# Fitting a nanobody to a DUF2187 domain-containing protein

The target, a DUF2187 domain-containing protein: MLYKIGDVVKGKKFGPMDHDFSGEVEKVYENSIMIAIQDYDPSDQSGVNELNGRAIIRKDEAKMLKAVPRTAEDKEAEVEAEKEEAEKEAKKTTGKKATRARRSSKVRIEKPADKN

The starting nanobody: QVQLVESGGGLVQAGGSLRLSCAASRRSSSIWAMAWFRQAPGKEREFVAKIGIYLGTTTYGDSVKGRFTISRDNAEYLVYLQMDSLKPEDTAVYYCAASSRGTVGDDPDDFDYWGQGTQVTVSS

Predicted complex (target, then binder):
């Protein structure tokens, strides 16, 4: 999911935060976002202070609460980014398969299921 | 600047109901909480209810729990106070307030913007 600066998101509790919280996106990284923490359980005040009022959270653990308007260009960028992630994931899978095929051959097999 | 406009006040008999509305003229996306306070003559301003704009978390003053309900409408800057089982002690000027911070208490000093107030009078 593509996030933009100004989006309002919910972050899942972690580390110094014992409760979920919400805030406004200030920066967007490849796999994470930084938010300015704005609404949180009062018991987490010391956690917010420890974080200096900002949390970096993974995009796959964030939930959109309010999106700033998206342009057609934003929507096209979202589609392209999703394609790039799918292609990167496919290449990793193909590379693993190719590596395994080169090793060949004899045995094998029930083992690969223990991954990850 | 944010301007807050209350409506819905009036005269009602004890046991009756009123619904107050507060609309924020929206020029800023920085409102994170809205609240109602009230002030009766000769008394200090009293916290009534608060709602977080995005998470929808509500908090109520002890004197109104179970009788009043704060809610928000389809617009994130439009807030209501449903007041049921009204008592003469609920007679006051009711003020809408808004804060740029989502985690605020019941202290009037935590709120940055204020409406002009609407009179609620509950007769016995």
């Amino acid at each position: 999911m593509l996030y933009k600066i100004g989006d309002v998101v919910k972050g899942k509790k972690f580390g110094p935060m014992d409760h979920d919280f919400s805030g406004e996106v200030e920066k967007v990284y490849e796999n994470s976002i930084m938010i300015a923490i704005q609404d949180y359980d009062p018991s987490d005040q010391s956690g917010v202070n420890e974080l200096n009022g900002r949390a970096i959270i993974r995009k796959d653990e964030a939930k959109m609460l309010k999106a700033v308007p998206r342009t057609a260009e934003d929507k096209e960028a979202e589609v392209e980014a999703e394609k790039e992630e799918a292609e990167k994931e496919a290449k990793k899978t193909t590379g693993k398969k190719a590596t395994r095929a080169r090793r060949s051959s004899k045995v094998r097999i029930e083992k690969p299921a223990d991954k990850n | 600047q944010v301007q807050l406009v209350e409506s819905g006040g009036g005269l009602v008999q004890a046991g009756g109901s009123l619904r107050l509305s507060c609309a924020a003229s929206r020029r800023s996306s920085s409102i994170w909480a809205m609240a109602w306070f009230r002030q009766a003559p000769g008394k200090e301003r009293e916290f009534v209810a608060k709602i977080g704009i995005y998470l929808g978390t509500t908090t109520y003053g002890d004197s109104v729990k179970g009788r009043f309900t704060i809610s928000r409408d389809n617009a994130e800057y439009l807030v209501y106070l449903q007041m049921d089982s009204l008592k003469p002690e609920d007679t006051a000027v009711y003020y809408c307030a808004a804060s740029s911070r989502g985690t605020v208490g019941d202290d009037p000093d935590d709120f940055d913007y204020w409406g002009q107030g609407t009179q609620v009078t509950v007769s016995s």

The site combines target strand residues, including V8, K10, S22, E24, L65 and K66, with loop residues D20 and Q38 to P42. The binder's W32 (CDR1) rests on V8, S22, G23, Q38 and D39, its Y54 and L55 (CDR2) lie against the strands, and its CDR3 meets Q38 and Y40. Numbering is sequential along each chain, not an antibody scheme.

All structures and binding effects here are computed, not measured, and may be mistaken. Each step alters the current lead, the best design so far, and is compared with it.

## 1. How does L55V fare in CDR2?

L55V is predicted to bind more weakly. The binder's leucine lies against target K10, S22 and D39, while the valine variant has no reliable pose. Valine is also hydrophobic, but may be too short.

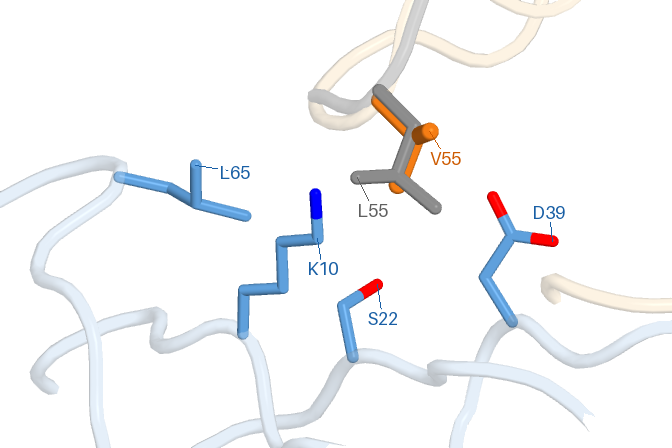
L55V on the earlier pose, with the old side chain gray, the new one orange and target K10, S22, D39 and L65 blue. Dashes in these pictures mark polar contacts in a single prediction; the description keeps to bonds found in a majority of the models.

## 2. What does G102Y do in CDR3?

G102Y scores below the current lead. The binder's glycine forms a backbone-to-backbone hydrogen bond with target Q38. With tyrosine the placement becomes uncertain, perhaps because so close an approach leaves little room for a ring.

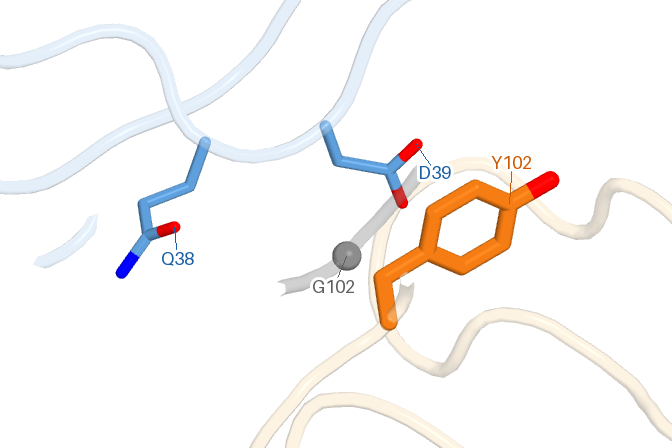
G102Y beside target Q38 and D39.

## 3. How does the small, polar L55S compare?

L55S comes out behind in the prediction, with no dependable pose. Serine probably offers too little nonpolar surface to replace leucine against target K10, S22 and D39.

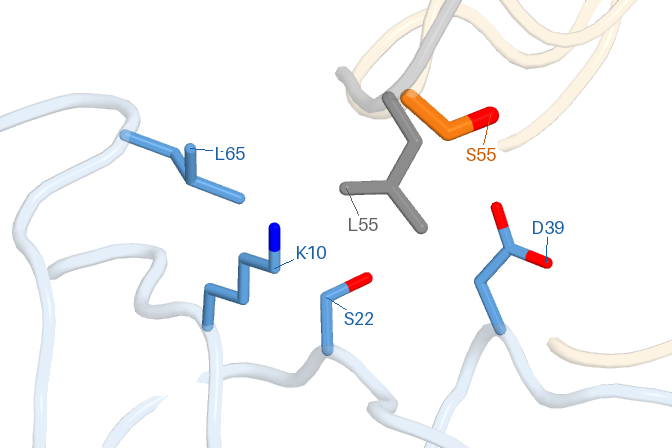
L55S on the earlier pose, near target K10, S22, D39 and L65.

## 4. What follows from adding a charge with S100K?

S100K is predicted to improve binding and becomes the current lead. In CDR3, serine grazes target Q38, whereas lysine makes no lasting contact. Elsewhere, binder W32 gains target E24, and binder T57 and the L55 backbone hydrogen-bond to target D39. Any benefit seems indirect.

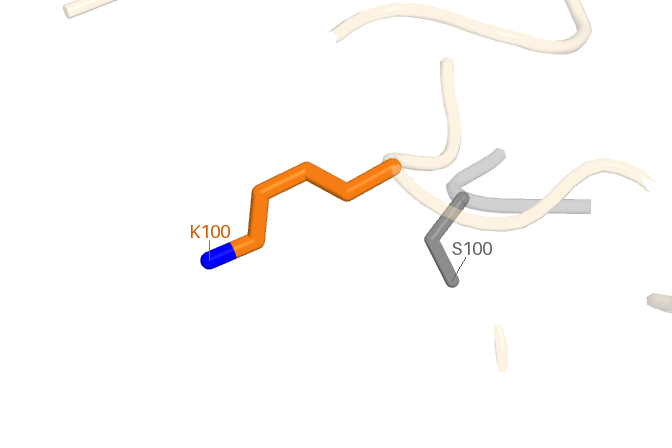
S100K, with no target residue close enough to draw.

## 5. What happens when G56P/G102E replaces two glycines?

G56P/G102E scores far below the current lead and yields no trustworthy pose. Binder G56, in CDR2, brushes target D39, and G102 bonds to Q38 through its backbone. Proline may constrain the loop, and glutamate may crowd an already acidic region, but their effects cannot be separated.

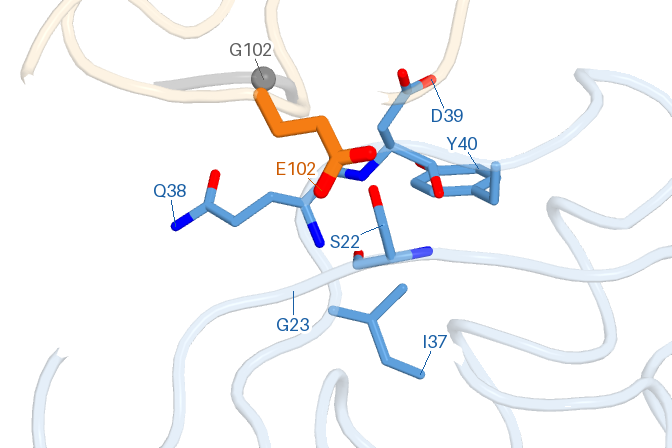
G102E on the earlier pose, near target Q38, D39 and Y40.

## 6. How does an amide fare in L55N?

L55N is predicted to bind much more weakly, and its placement is unresolved. The binder's leucine now contacts target K10, F21, S22 and D39. Asparagine is similar in size but polar, suggesting that hydrophobic character matters here.

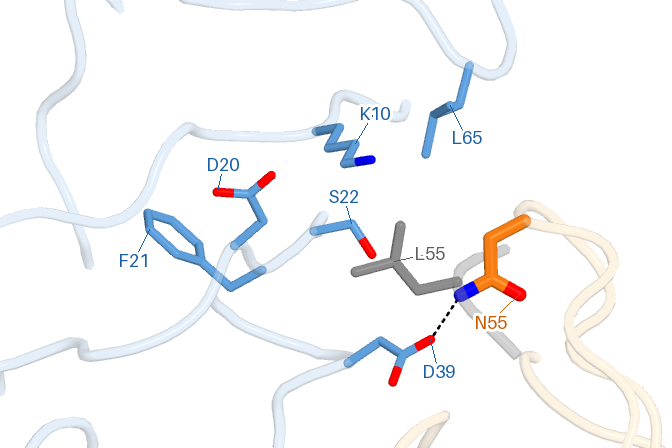
L55N among target K10, F21, S22 and D39.

## 7. What does L55M/R101Q bring?

L55M/R101Q comes out ahead in the prediction, and both replacements are kept. Methionine retains target F21, S22 and D39 and reaches D20, giving up K10 and the backbone bond to D39. Binder position 101, in CDR3, only skims target Q38 before and after. A long, flexible, nonpolar chain plausibly suits position 55, though neither replacement is tested alone.

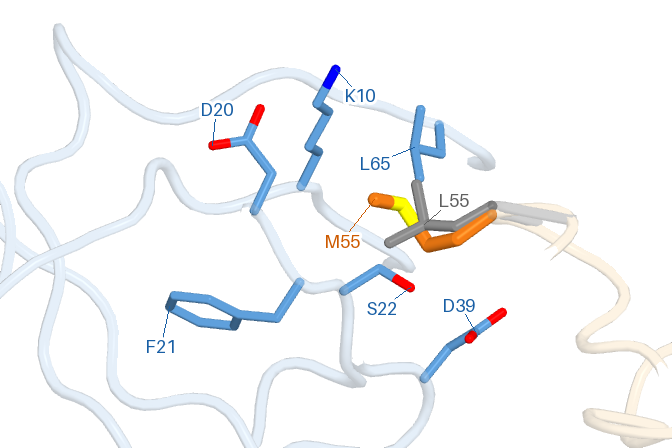
L55M beside target D20, F21, S22 and D39.

## 8. How does a positive charge fare in G102R?

G102R is far inferior by the score, with no reliable pose. In the current lead, this glycine touches target Q38 only lightly. Since tyrosine also scores lower, bulk is a likelier problem than charge.

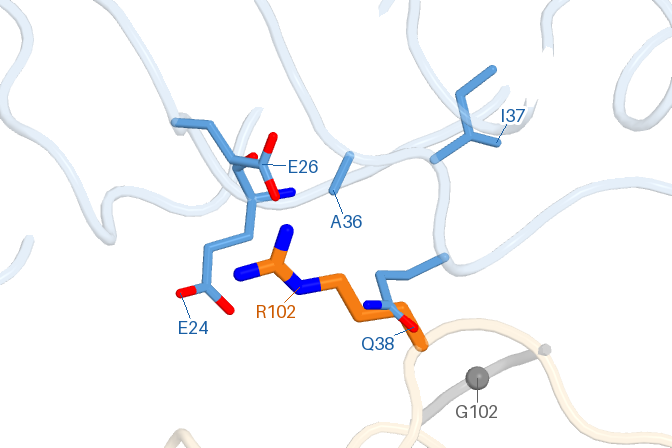
G102R on the earlier pose, near target E24, E26 and Q38.

## 9. What comes of I53V/G102E?

I53V/G102E is predicted to impair binding severely, leaving the pose uncertain. Binder I53, in CDR2, has no persistent target contact, while G102 sits beside target Q38. The earlier steps make glutamate the likelier cause, although valine could disturb its own loop.

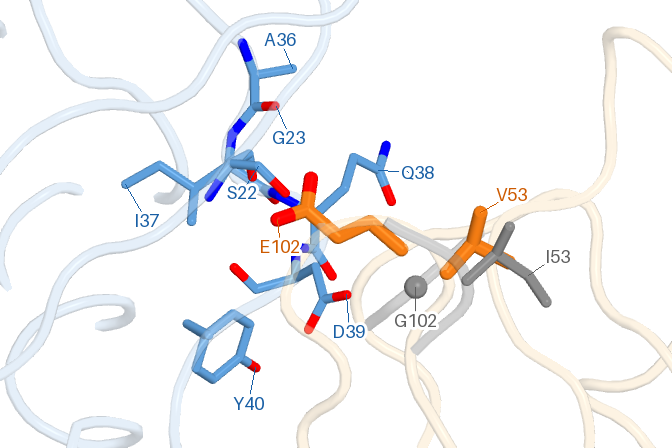
I53V/G102E on the earlier pose, near target S22, Q38 and D39.

## 10. How does CDR2 respond to Y54S/M55N?

Y54S/M55N comes out far behind in the prediction, with no settled placement. The binder's tyrosine covers target V8, L65 and K66, and its methionine covers D20 to S22 and D39. Smaller polar residues probably remove much of this packing.

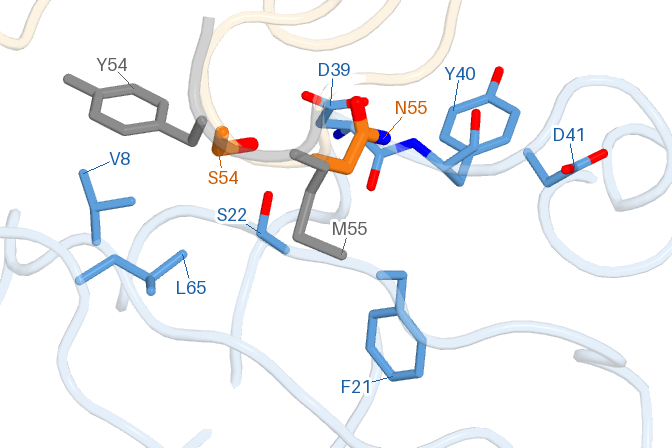
Y54S/M55N on the earlier pose, near target V8, F21, D39 and L65.

## 11. What about the more basic Y54R/M55K/T57H?

Y54R/M55K/T57H scores far below the current lead and gives no dependable pose. Binder T57 has no regular contact at this stage, but Y54 and M55 pack against the target's strands. Their replacements are long but charged, and may be repelled by target K10 and K66.

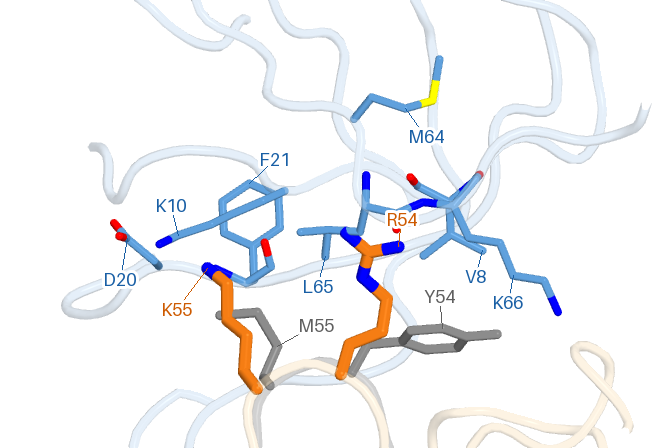
Y54R/M55K on the earlier pose, near target V8, K10, L65 and K66.

## 12. What does G52R do beside target D39?

G52R is inferior by the score. Where the CDR2 glycine grazes target D39, arginine packs against it, forms a salt bridge and hydrogen-bonds to the backbone of target Y40. These contacts look favorable and do not explain the result.

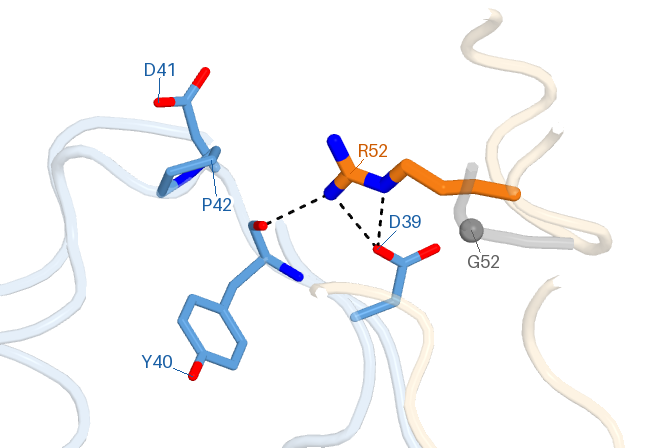
G52R beside target D39, Y40, D41 and P42.

## 13. How does W32Q/G52R/T103I fare across the three loops?

W32Q/G52R/T103I is predicted to bind far more weakly, with no credible pose. Binder W32 spans the target from V8 to D39, G52 brushes D39, and T103 rests on Y40. Losing the broad tryptophan ring may be costly, but the other replacements could contribute.

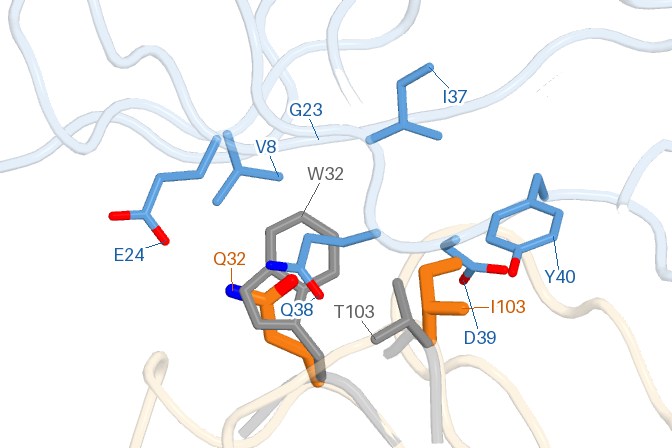
W32Q and T103I on the earlier pose, near target V8, Q38 and Y40.

## 14. And what of S30R/G52R/T103G?

S30R/G52R/T103G is predicted to bind more tightly, and all three are carried forward. In CDR1, R30 replaces a serine with no steady contact, packing against target V8 and E24 and forming a salt bridge with E24. Binder R52 lies against target D39 and Y40 and pairs with D39's charge. G103 trades threonine's packing on Y40 for a backbone-to-backbone hydrogen bond. Binder M55 also gains target L65, while W32 loses S22.

Because G52R alone scores lower, the gain appears to depend on one or both of its companions.

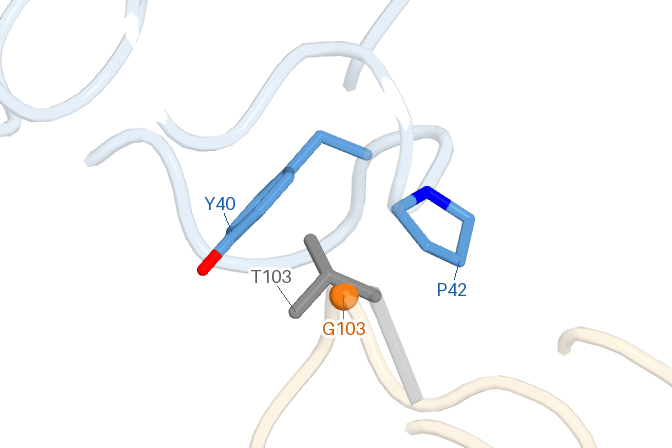
T103G near target Y40 and P42, with the old binder laid onto the new pose.

## 15. Where does R30N/Y54M/G102I lead?

R30N/Y54M/G102I is far inferior by the score, and its placement is unclear. It removes the charge that pairs with target E24, swaps out the ring on V8, L65 and K66, and adds bulk where the binder's backbone bonds to Q38. Any of these could matter.

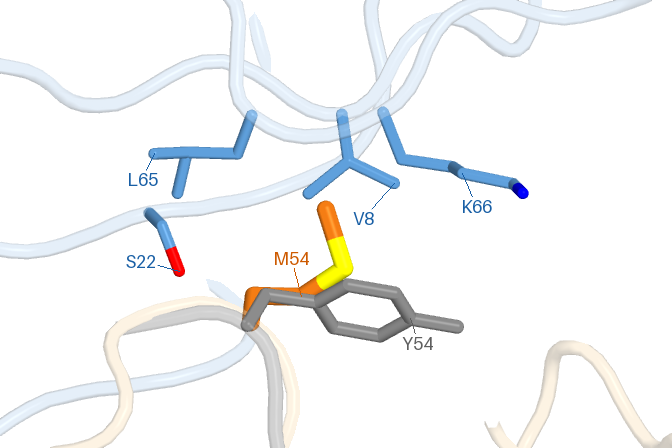
Y54M on the earlier pose, near target V8, S22, L65 and K66.

## 16. What happens when K100S restores the serine?

K100S scores above the current lead and takes its place. Neither residue holds a steady target contact, so contacts do not explain the gain. With step 4, this suggests that the preference at binder position 100 depends on the rest of the design.

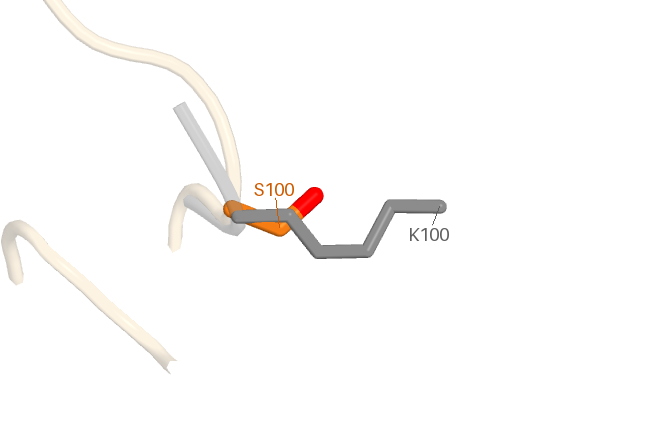
K100S, with no target residue within drawing range.

## 17. How does K50R/G105L affect the edge of the site?

K50R/G105L is predicted to impair binding greatly. Binder K50 (CDR2) and G105 (CDR3) both skim target P42, and neither replacement keeps a stable contact. Binder R30 gains a hydrogen bond to target G6's backbone but stops packing on E24, while R52's packing and G103's bond with target Y40 disappear. The larger residues may shift the loops.

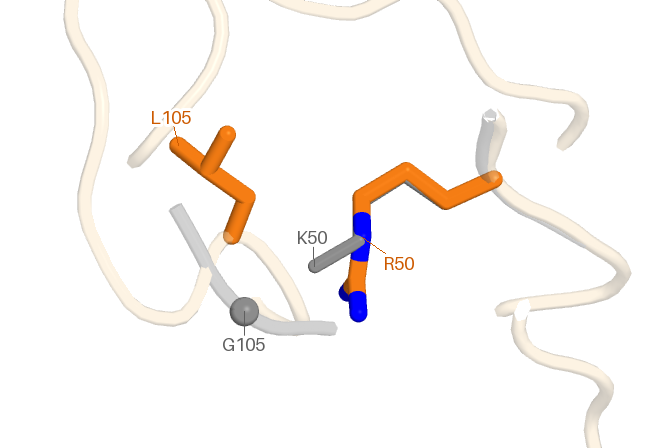
K50R/G105L, with the old binder laid onto the new pose and no target residue close enough to draw.

## 18. What does G103V do next to target Y40?

G103V comes out behind in the prediction. Valine packs against target Y40 and P42, and the backbone bond with Y40 passes to binder G102. However, binder R52 no longer packs on D39 or Y40, suggesting that a side chain at 103 interferes with the arginine's fit.

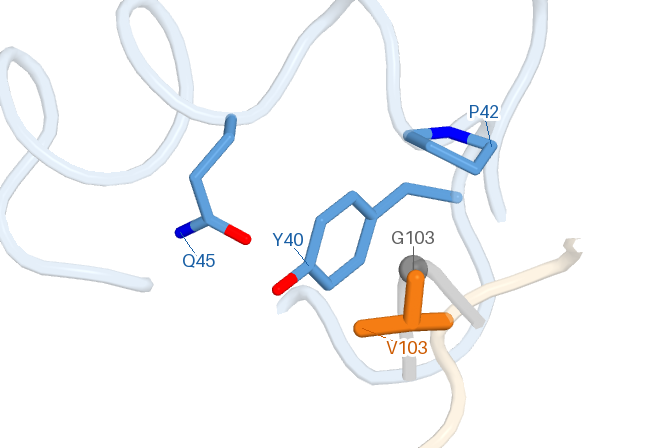
G103V beside target Y40, P42 and Q45.

## What the predictions favor

The best design comes from step 16 and carries S30R/G52R/L55M/R101Q/T103G. It scores far above the start, and its interface is modelled with confidence.

Its sequence: QVQLVESGGGLVQAGGSLRLSCAASRRSSRIWAMAWFRQAPGKEREFVAKIRIYMGTTTYGDSVKGRFTISRDNAEYLVYLQMDSLKPEDTAVYYCAASSQGGVGDDPDDFDYWGQGTQVTVSS

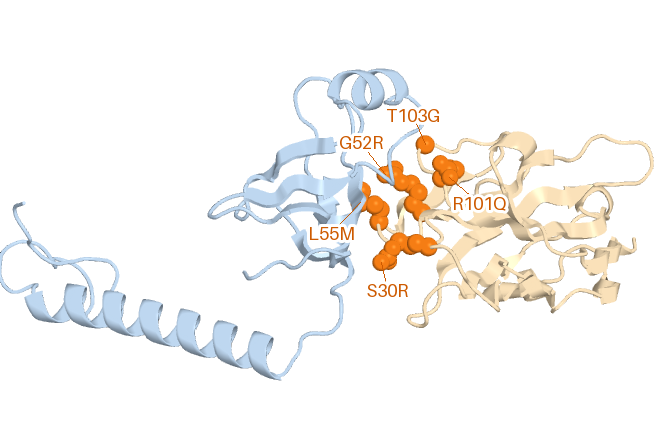
The final complex, with the target pale blue, the binder pale orange and side chains that differ from the start as orange spheres.

The predictions favor large, mostly nonpolar side chains against the target's strands. Binder W32 covers target V8, G23, E24, Q38 and D39, and Y54 covers V8, L65 and K66, although neither ring is replaced alone. M55 lies against target K10, D20, S22 and L65. Leucine also serves at 55, whereas shorter or polar residues score lower.

Around this core, the favored design pairs binder R30 with target E24 and R52 with target D39. These arginines arrive together with G103, and the salt bridge from R52 is not enough by itself.

In CDR3, the predictions favor glycines at 102 and 103, whose backbones bond to those of target Q38 and Y40. They argue against adding bulk there, enlarging binder positions 50 and 105 together, or trading the packing at 54 and 55 for polar or charged groups.